# Side-chain changes in a minibinder against an Rhs protein

The target was the type IV secretion protein Rhs from Pseudomonadota, possibly a single domain of it.

Target sequence: MGGINVYQYAPNPVEWVDPWGLAKMGWYQYLKKAKDGLQAHHLNQNAAFKQWIPQKRGASIKLKGNAFFDRGLDHYVVHQELEKFWNQYRKGGVKYGENPTVADYNDAMKSALCKTSLSTKEVDKAVDSAMRNQRQFGVNPEMVFGRIPRRIYQR

Starting 86-residue binder: HPLPTLDELRAALERQTPRVRREARRVRRRARRAGLSADSEAVEDALDRVRQRGARRVARELGLDDDQADAILDVSGYPERVIYEQ

Folding the sequences together gives this model.
């Protein structure tokens, strides 16, 4: 263990499994490899958190569908709700010129997950996982994003 | 200035898919020849580079920057679905 960070080699990188034993929440590194027809979604979006949380160690959840193209499926729903959150701070948004806090993001993330097919219990576990991931890397709720994620497509 | 449409994004992702698949196969082949496990950190790092390069090529085709390439990588499931789900 000497010199090895516990978070680098955490003994249990999978936090929740579905009834068939497939990983549902855990580190992005492990979830991305599952052949389950689902997509690994960073709960703490990497484009926003990459300066603090390594992509491979990001708390993630498996969601159905492609975030850009599969309207009405959970991954698309979460992406759209988070884009609504970020759009407030982009050119043309009502909060343009401001930067949100991590607490603001956490509220938006919870609200987005609540609009999916996830149960209340599953949403609570996901939010808790995301916030533990933030704490593990020294990210706290009052910290402010120095940049916001930029749009990649027009609607 | 002008952002791509969703159709343009889909087309660019599809155009890059064969190349990403080829690069991933080459990484795995080289690992086997070197006696490395497919699950080794070195192979995973090399596959991560393939994914990142693929996303960056898509971004460049669409007039997007590297931060936007990171968003493509993170949100679309691209290219990990291409590499890991067959």
């Amino acid at each position: 263990m000497g010199g090895i960070n516990v978070y680098q080699y955490a003994p249990n990188p999978v936090e929740w499994v579905d009834p068939w034993g497939l990983a549902k929440m855990g580190w992005y590194q492990y979830l991305k490899k599952a052949k389950d027809g689902l997509q690994a979604h960073h709960l703490n979006q990497n484009a926003a958190f990459k300066q603090w949380i390594p992509q491979k160690r990001g708390a993630s959840i498996k969601l159905k569908g492609n975030a850009f193209f599969d309207r009405g499926l959970d991954h698309y729903v979460v992406h759209q709700e988070l884009e609504k959150f970020w759009n407030q701070y982009r050119k043309g948004g009502v909060k343009y010129g401001e930067n949100p806090t991590v607490a603001d993001y956490n509220d938006a993330m919870k609200s987005a997950l609540c609009k999916t097919s996830l149960s209340t219990k599953e949403v609570d576990k996901a939010v808790d996982s995301a916030m533990r991931n933030q704490r593990q890397f020294g990210v706290n709720p009052e910290m402010v994003f120095g940049r916001i994620p930029r749009r990649i497509y027009q609607r | 200035h002008p952002l791509p449409t969703l159709d343009e994004l889909r087309a660019a992702l599809e155009r890059q898919t064969p190349r990403v698949r080829r690069e991933a196969r080459r990484v795995r082949r080289r690992a086997r020849r070197a006696g490395l496990s497919a699950d080794s950190e070195a192979v995973e790092d090399a596959l991560d580079r393939v994914r990142q390069r693929g996303a960056r090529r898509v971004a460049r085709e669409l007039g997007l920057d590297d931060d936007q390439a990171d968003a493509i990588l993170d949100v679309s499931g691209y290219p990990e679905r291409v590499i890991y789900e067959q």

All structures and effects described here came from computational predictions and their comparison, not from measurement.

## The central helices and their neighbours

The first design, Y78D, scored below the reference, meaning the best binder so far, here the starting one. Neither side chain at this loop position held a steady target contact. Elsewhere, binder D74 gained a hydrogen bond to target H42 and binder R81 approached the like-charged target K35, but the cause remained unclear.

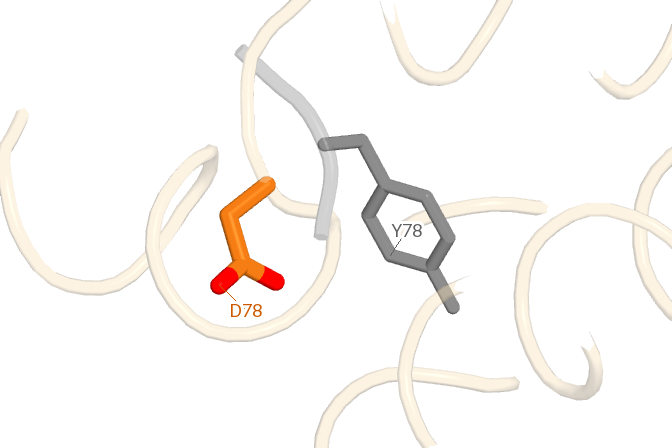
Y78D, with no target residue near enough to draw; close-ups show old side chains in gray, new ones in orange and target residues in blue. Only one of the repeated predictions is pictured each time, with dashes for its possible hydrogen bonds; the text follows the consensus of the predictions, so the two can differ.

With R10Y/D48Q/D70W, predicted affinity fell sharply, and no reliable complex emerged. In the reference, R10 lay against target F69, D48 formed salt bridges with target K32 and K56, and D70 paired with target K50. Removing two acids facing lysines plausibly contributed, although no mutation was isolated.

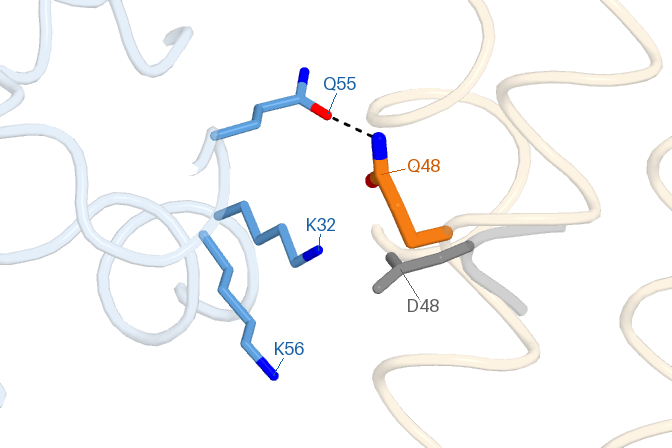
D48Q with target K32, Q55 and K56.

R10F/L13Y/E80D was predicted to be harmful. Both new aromatics in helix 1 still touched target F69, and the shorter acid in helix 4 kept the hydrogen bond to target Y28. Binder D74 lost its bond to target Q55, but the contacts did not identify a culprit.

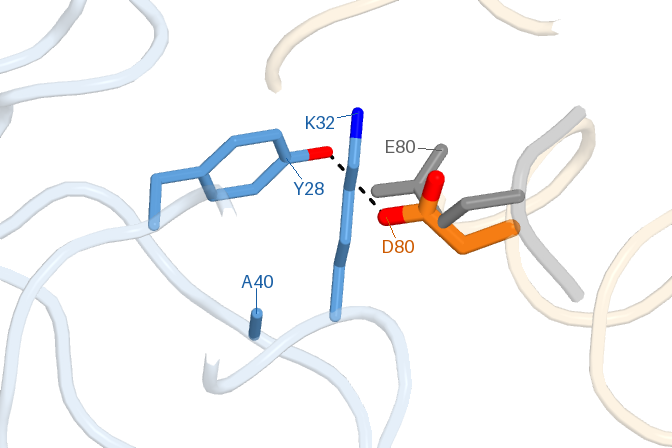
E80D with target Y28, K32 and A40.

G77Q left the modelled interaction about as strong as before. The loop glycine had only grazed target Q39, whereas glutamine rested against target Q39 and A40 and hydrogen-bonded to the A40 backbone. These added contacts brought no clear benefit, and the mutation was not kept.

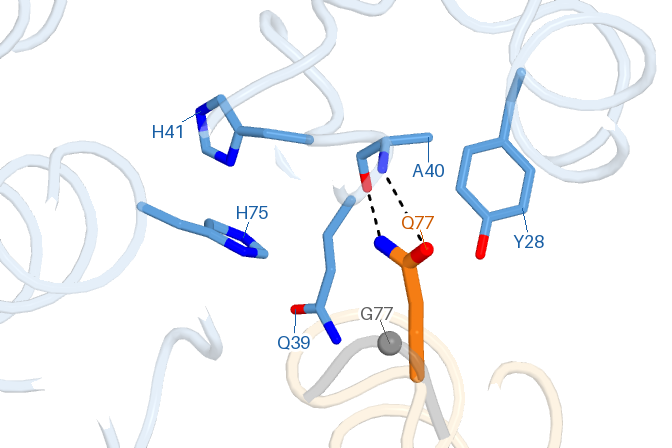
G77Q among target Y28, Q39, A40, H41 and H75.

Q68E, in helix 3, was expected to hurt. Glutamine had lain along target R150 and hydrogen-bonded to the backbone of target R151. Glutamate formed a salt bridge with R150 and touched target I152, but lost that bond. The amide, which can donate a hydrogen bond, may have suited this site better than a carboxylate, which cannot.

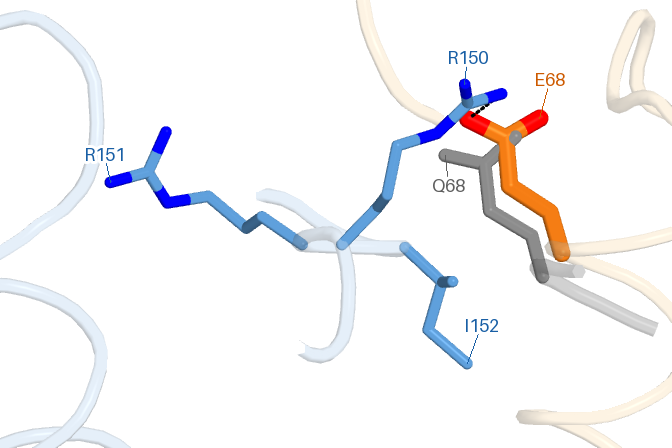
Q68E beside target R150, R151 and I152.

S76G was predicted to be harmless, though no improvement. Serine, at the end of helix 3, had touched target F68 and made a backbone hydrogen bond to target N66; glycine scarcely reached either. A new salt bridge between binder E80 and target K62 may have compensated.

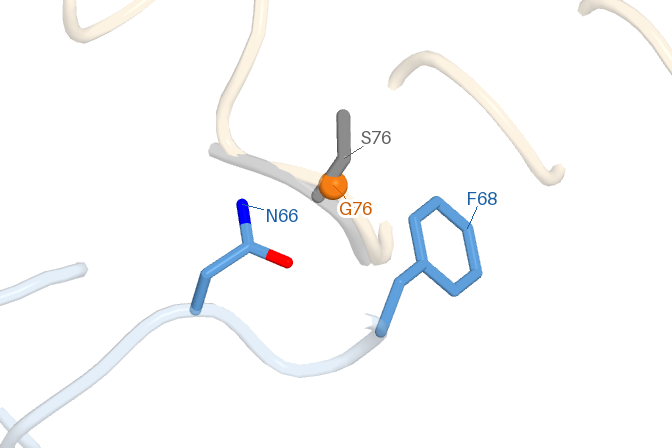
S76G near target N66 and F68.

R51K/V75K/G77Q scored far below the reference and could not be placed confidently on the target. R51 had sat against the like-charged target K32, and V75 against target F68 and H79. Since G77Q alone had been neutral, suspicion fell on the lysines, particularly the charge replacing valine at an aromatic contact.

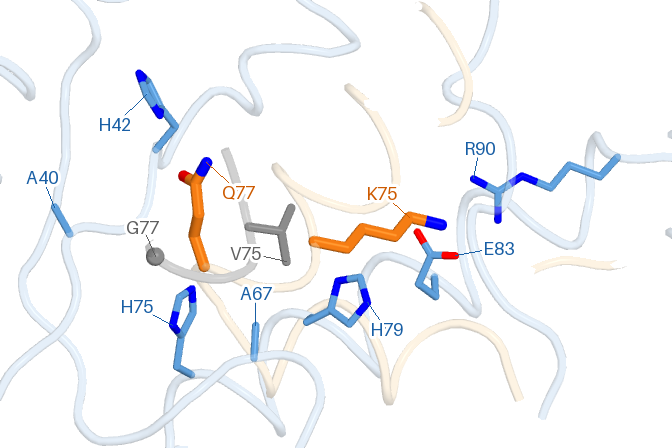
V75K and G77Q laid onto the earlier design's pose, with target residues including A40, H42, A67, H75 and H79.

The charge reversal D65K barely changed predicted affinity and was not adopted. The loop aspartate had formed a salt bridge with target R150, which the lysine hardly touched. Binder D67 switched from target K50 to R150, perhaps making up for the loss.

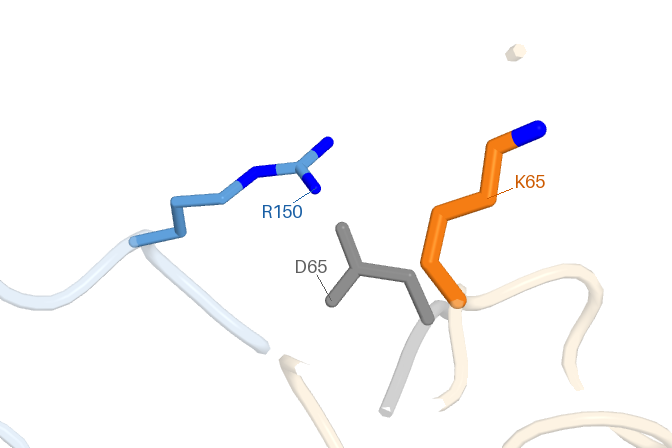
D65K near target R150.

## The N-terminal segment and the charged contacts

L9Y made the modelled interaction weaker. Leucine in helix 1 had packed against target F68 and F69. Tyrosine kept F68, left F69 and reached target I152 and Y153, while binder L6 gained contact with F68. A bulky, rigid ring with a polar hydroxyl may have fitted this hydrophobic patch poorly.

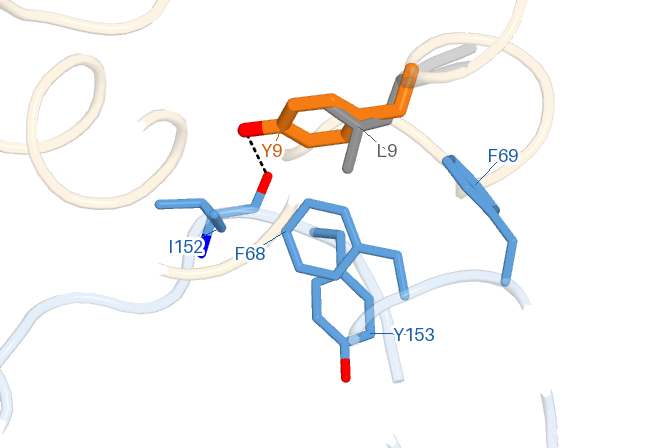
L9Y among target F68, F69, I152 and Y153.

P4L/L64Y/E80D was predicted to be very harmful, leaving the binding pose unresolved. P4 had rested on target I152 and Y153, its backbone bonded to that of target Q154. L64 had only brushed I152, and E80 had bonded to target Y28. Losing proline's rigidity could have loosened the N-terminal loop, but the effects were inseparable.

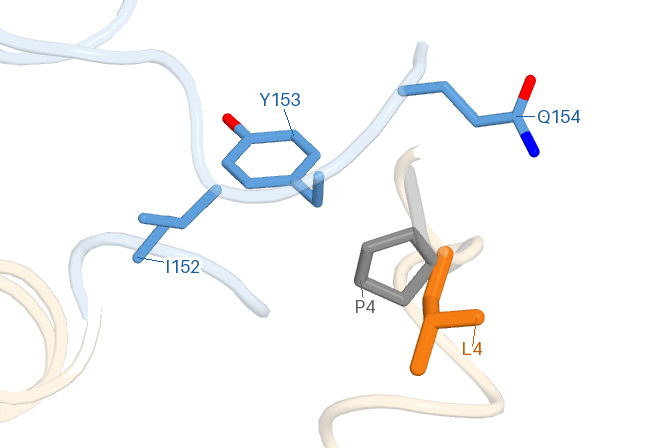
P4L beside target I152, Y153 and Q154.

Predicted affinity dropped steeply with L3I/D67N/D74E. Isoleucine preserved leucine's contacts with the target's C-terminal tail and added I152. Asparagine gave up the salt bridges from D67 to target K50 and R147, bonding instead to the R150 backbone. The longer E74 lost the bond to target Q55 and bonded to the backbone of target N46. Binder D48 also lost its pairing with target K56, so disrupted polar contacts were a possible cause.

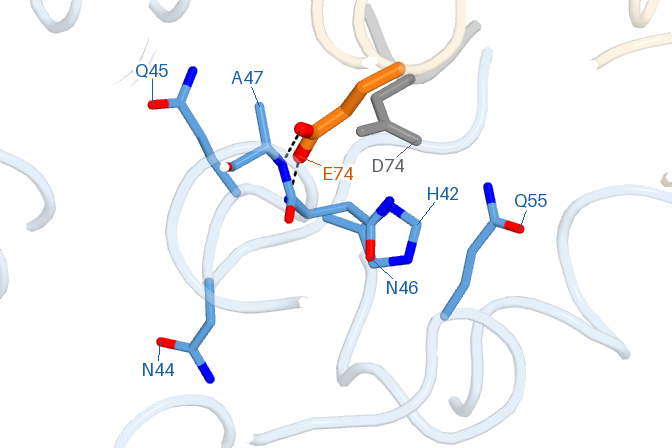
D74E with target residues including H42, Q45, N46 and Q55.

L3I/E44K/E80Q was expected to hurt severely, and its placement was uncertain. L3 had lain along the target's tail, E44 against target K33, and E80 beside target Y28. Together the mutations removed two acids and added a base opposite a lysine-rich helix, which suggested electrostatic repulsion.

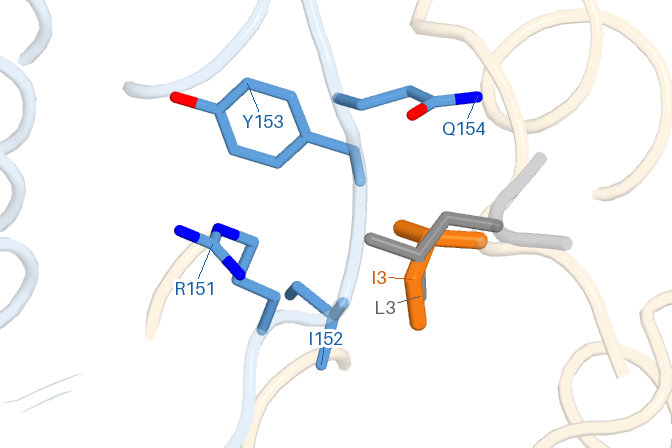
L3I beside target R151, I152, Y153 and Q154.

D45E/Q68F/E85R also scored far below the reference, without a dependable pose. D45 had paired with target K56, Q68 had bonded to the target R151 backbone, and E85 had sat near the like-charged target D36. Like glutamate, phenylalanine at position 68 could not donate a hydrogen bond, although the other mutations might equally have been responsible.

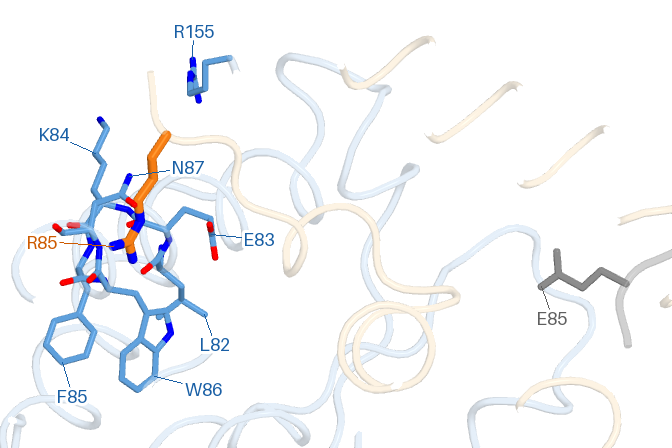
E85R laid onto the earlier design's pose, with target residues including E83, K84, W86 and R155.

D70N scored level with the reference and was set aside. The salt bridge from helix 3 to target K50 dwindled to a marginal contact, while binder P79 met target K32 and binder E80 engaged target Q39 and A40. This charge pair therefore seemed dispensable on its own.

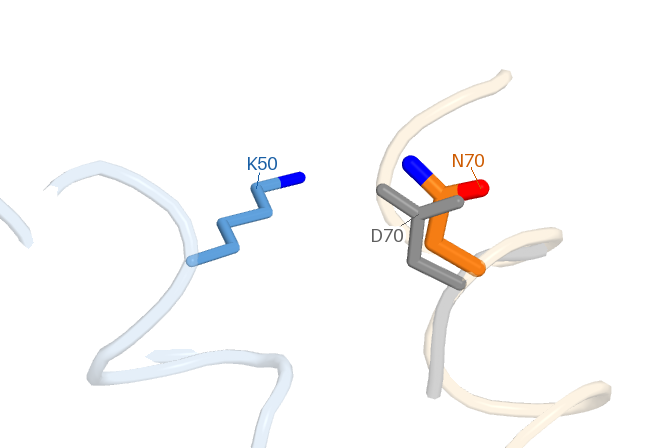
D70N near target K50.

## The aromatic patch and helix 4

The modelled interaction became much weaker with L6K/L64F/Y84K. L6 had packed against target F69 and Y153; lysine kept Y153 but traded F69 for hydrogen bonds to target Y76 and the F68 backbone. F64 made fuller contact with target I152. Y84 had lain against target K32 and K33, whereas K84 bonded to the target A34 backbone and approached the like-charged K62. Exchanging nonpolar packing for positive charge probably outweighed the new bonds.

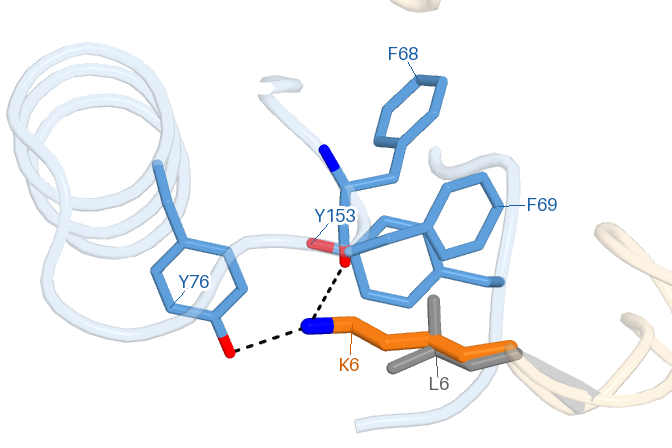
L6K among target F68, F69, Y76 and Y153.

L9M was predicted to be helpful and became the reference. Methionine retained leucine's contact with target F68 and exchanged F69 for I152, while binder L6 also reached F68. Tyrosine had produced a similar shift with the opposite outcome, so the contacts alone did not explain the gain. A flexible, nonpolar chain may simply have fitted better.

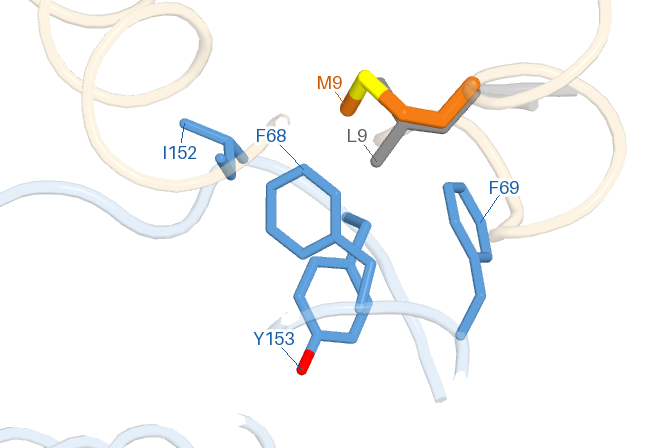
L9M among target F68, F69, I152 and Y153.

Added to L9M, V75Y/P79F/E85Q raised predicted affinity again and was kept. In the reference, V75 touched target A67 and F68. Tyrosine spanned target A47, F68, H79 and I152 and hydrogen-bonded to the R150 backbone. F79 lost proline's contact with target K32 and made no steady replacement. E85 had barely reached target K35, whereas glutamine lay against it and bonded to the backbone of target A34 and L38. Both Y75 and Q85 offered plausible explanations, but neither was tested alone.

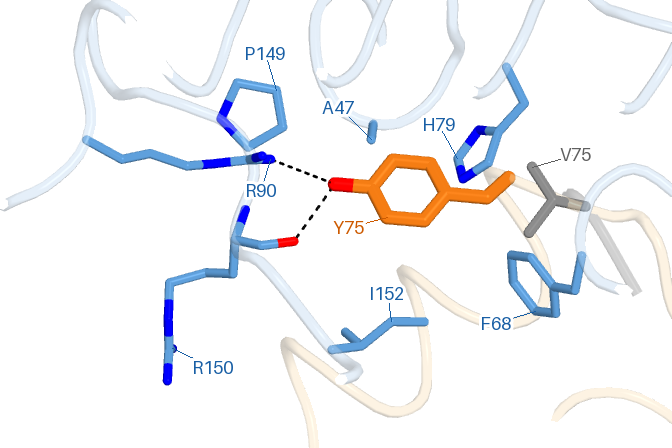
V75Y with target residues including A47, F68, H79, R150 and I152.

## The interface as a whole

The best design, L9M/V75Y/P79F/E85Q, scored far above the starting binder and had a confidently predicted interface.

Final binder sequence: HPLPTLDEMRAALERQTPRVRREARRVRRRARRAGLSADSEAVEDALDRVRQRGARRVARELGLDDDQADAILDYSGYFERVIYQQ

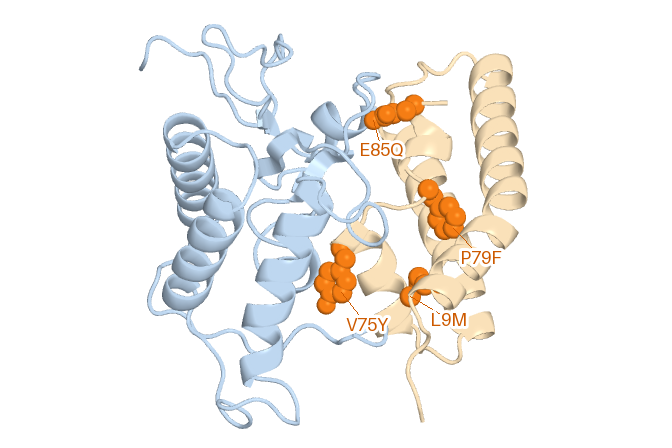
The final complex, with the target in pale blue, the binder in pale orange and side chains that differ from the start as orange spheres.

The predictions favored nonpolar coverage of target F68, F69, I152 and Y153, supplied by binder L3, P4, L6, M9, L13 and I72. Position 9 did best with methionine and poorly with tyrosine. Tyrosine at 75, combining packing with a hydrogen bond, belonged to the best combination, as did glutamine at 85. At 68, glutamine was preferred to glutamate.

Around this core, the predictions favored acids facing the target's basic residues: binder E44, D45 and D48 opposite target K32, K33 and K56, D67 opposite R147 and R150, and D74 beside N46 and K50. Binder E80 bonded to target Y28, and Y84 covered target K32 and K33. The acids at 65 and 70 were individually replaceable, and positions 76 and 77 tolerated the changes tried.

The predictions argued against aspartate at 78, against removing several acids together, and against lysine at 6, 44, 75 or 84, although the last two warnings rested only on combined mutations.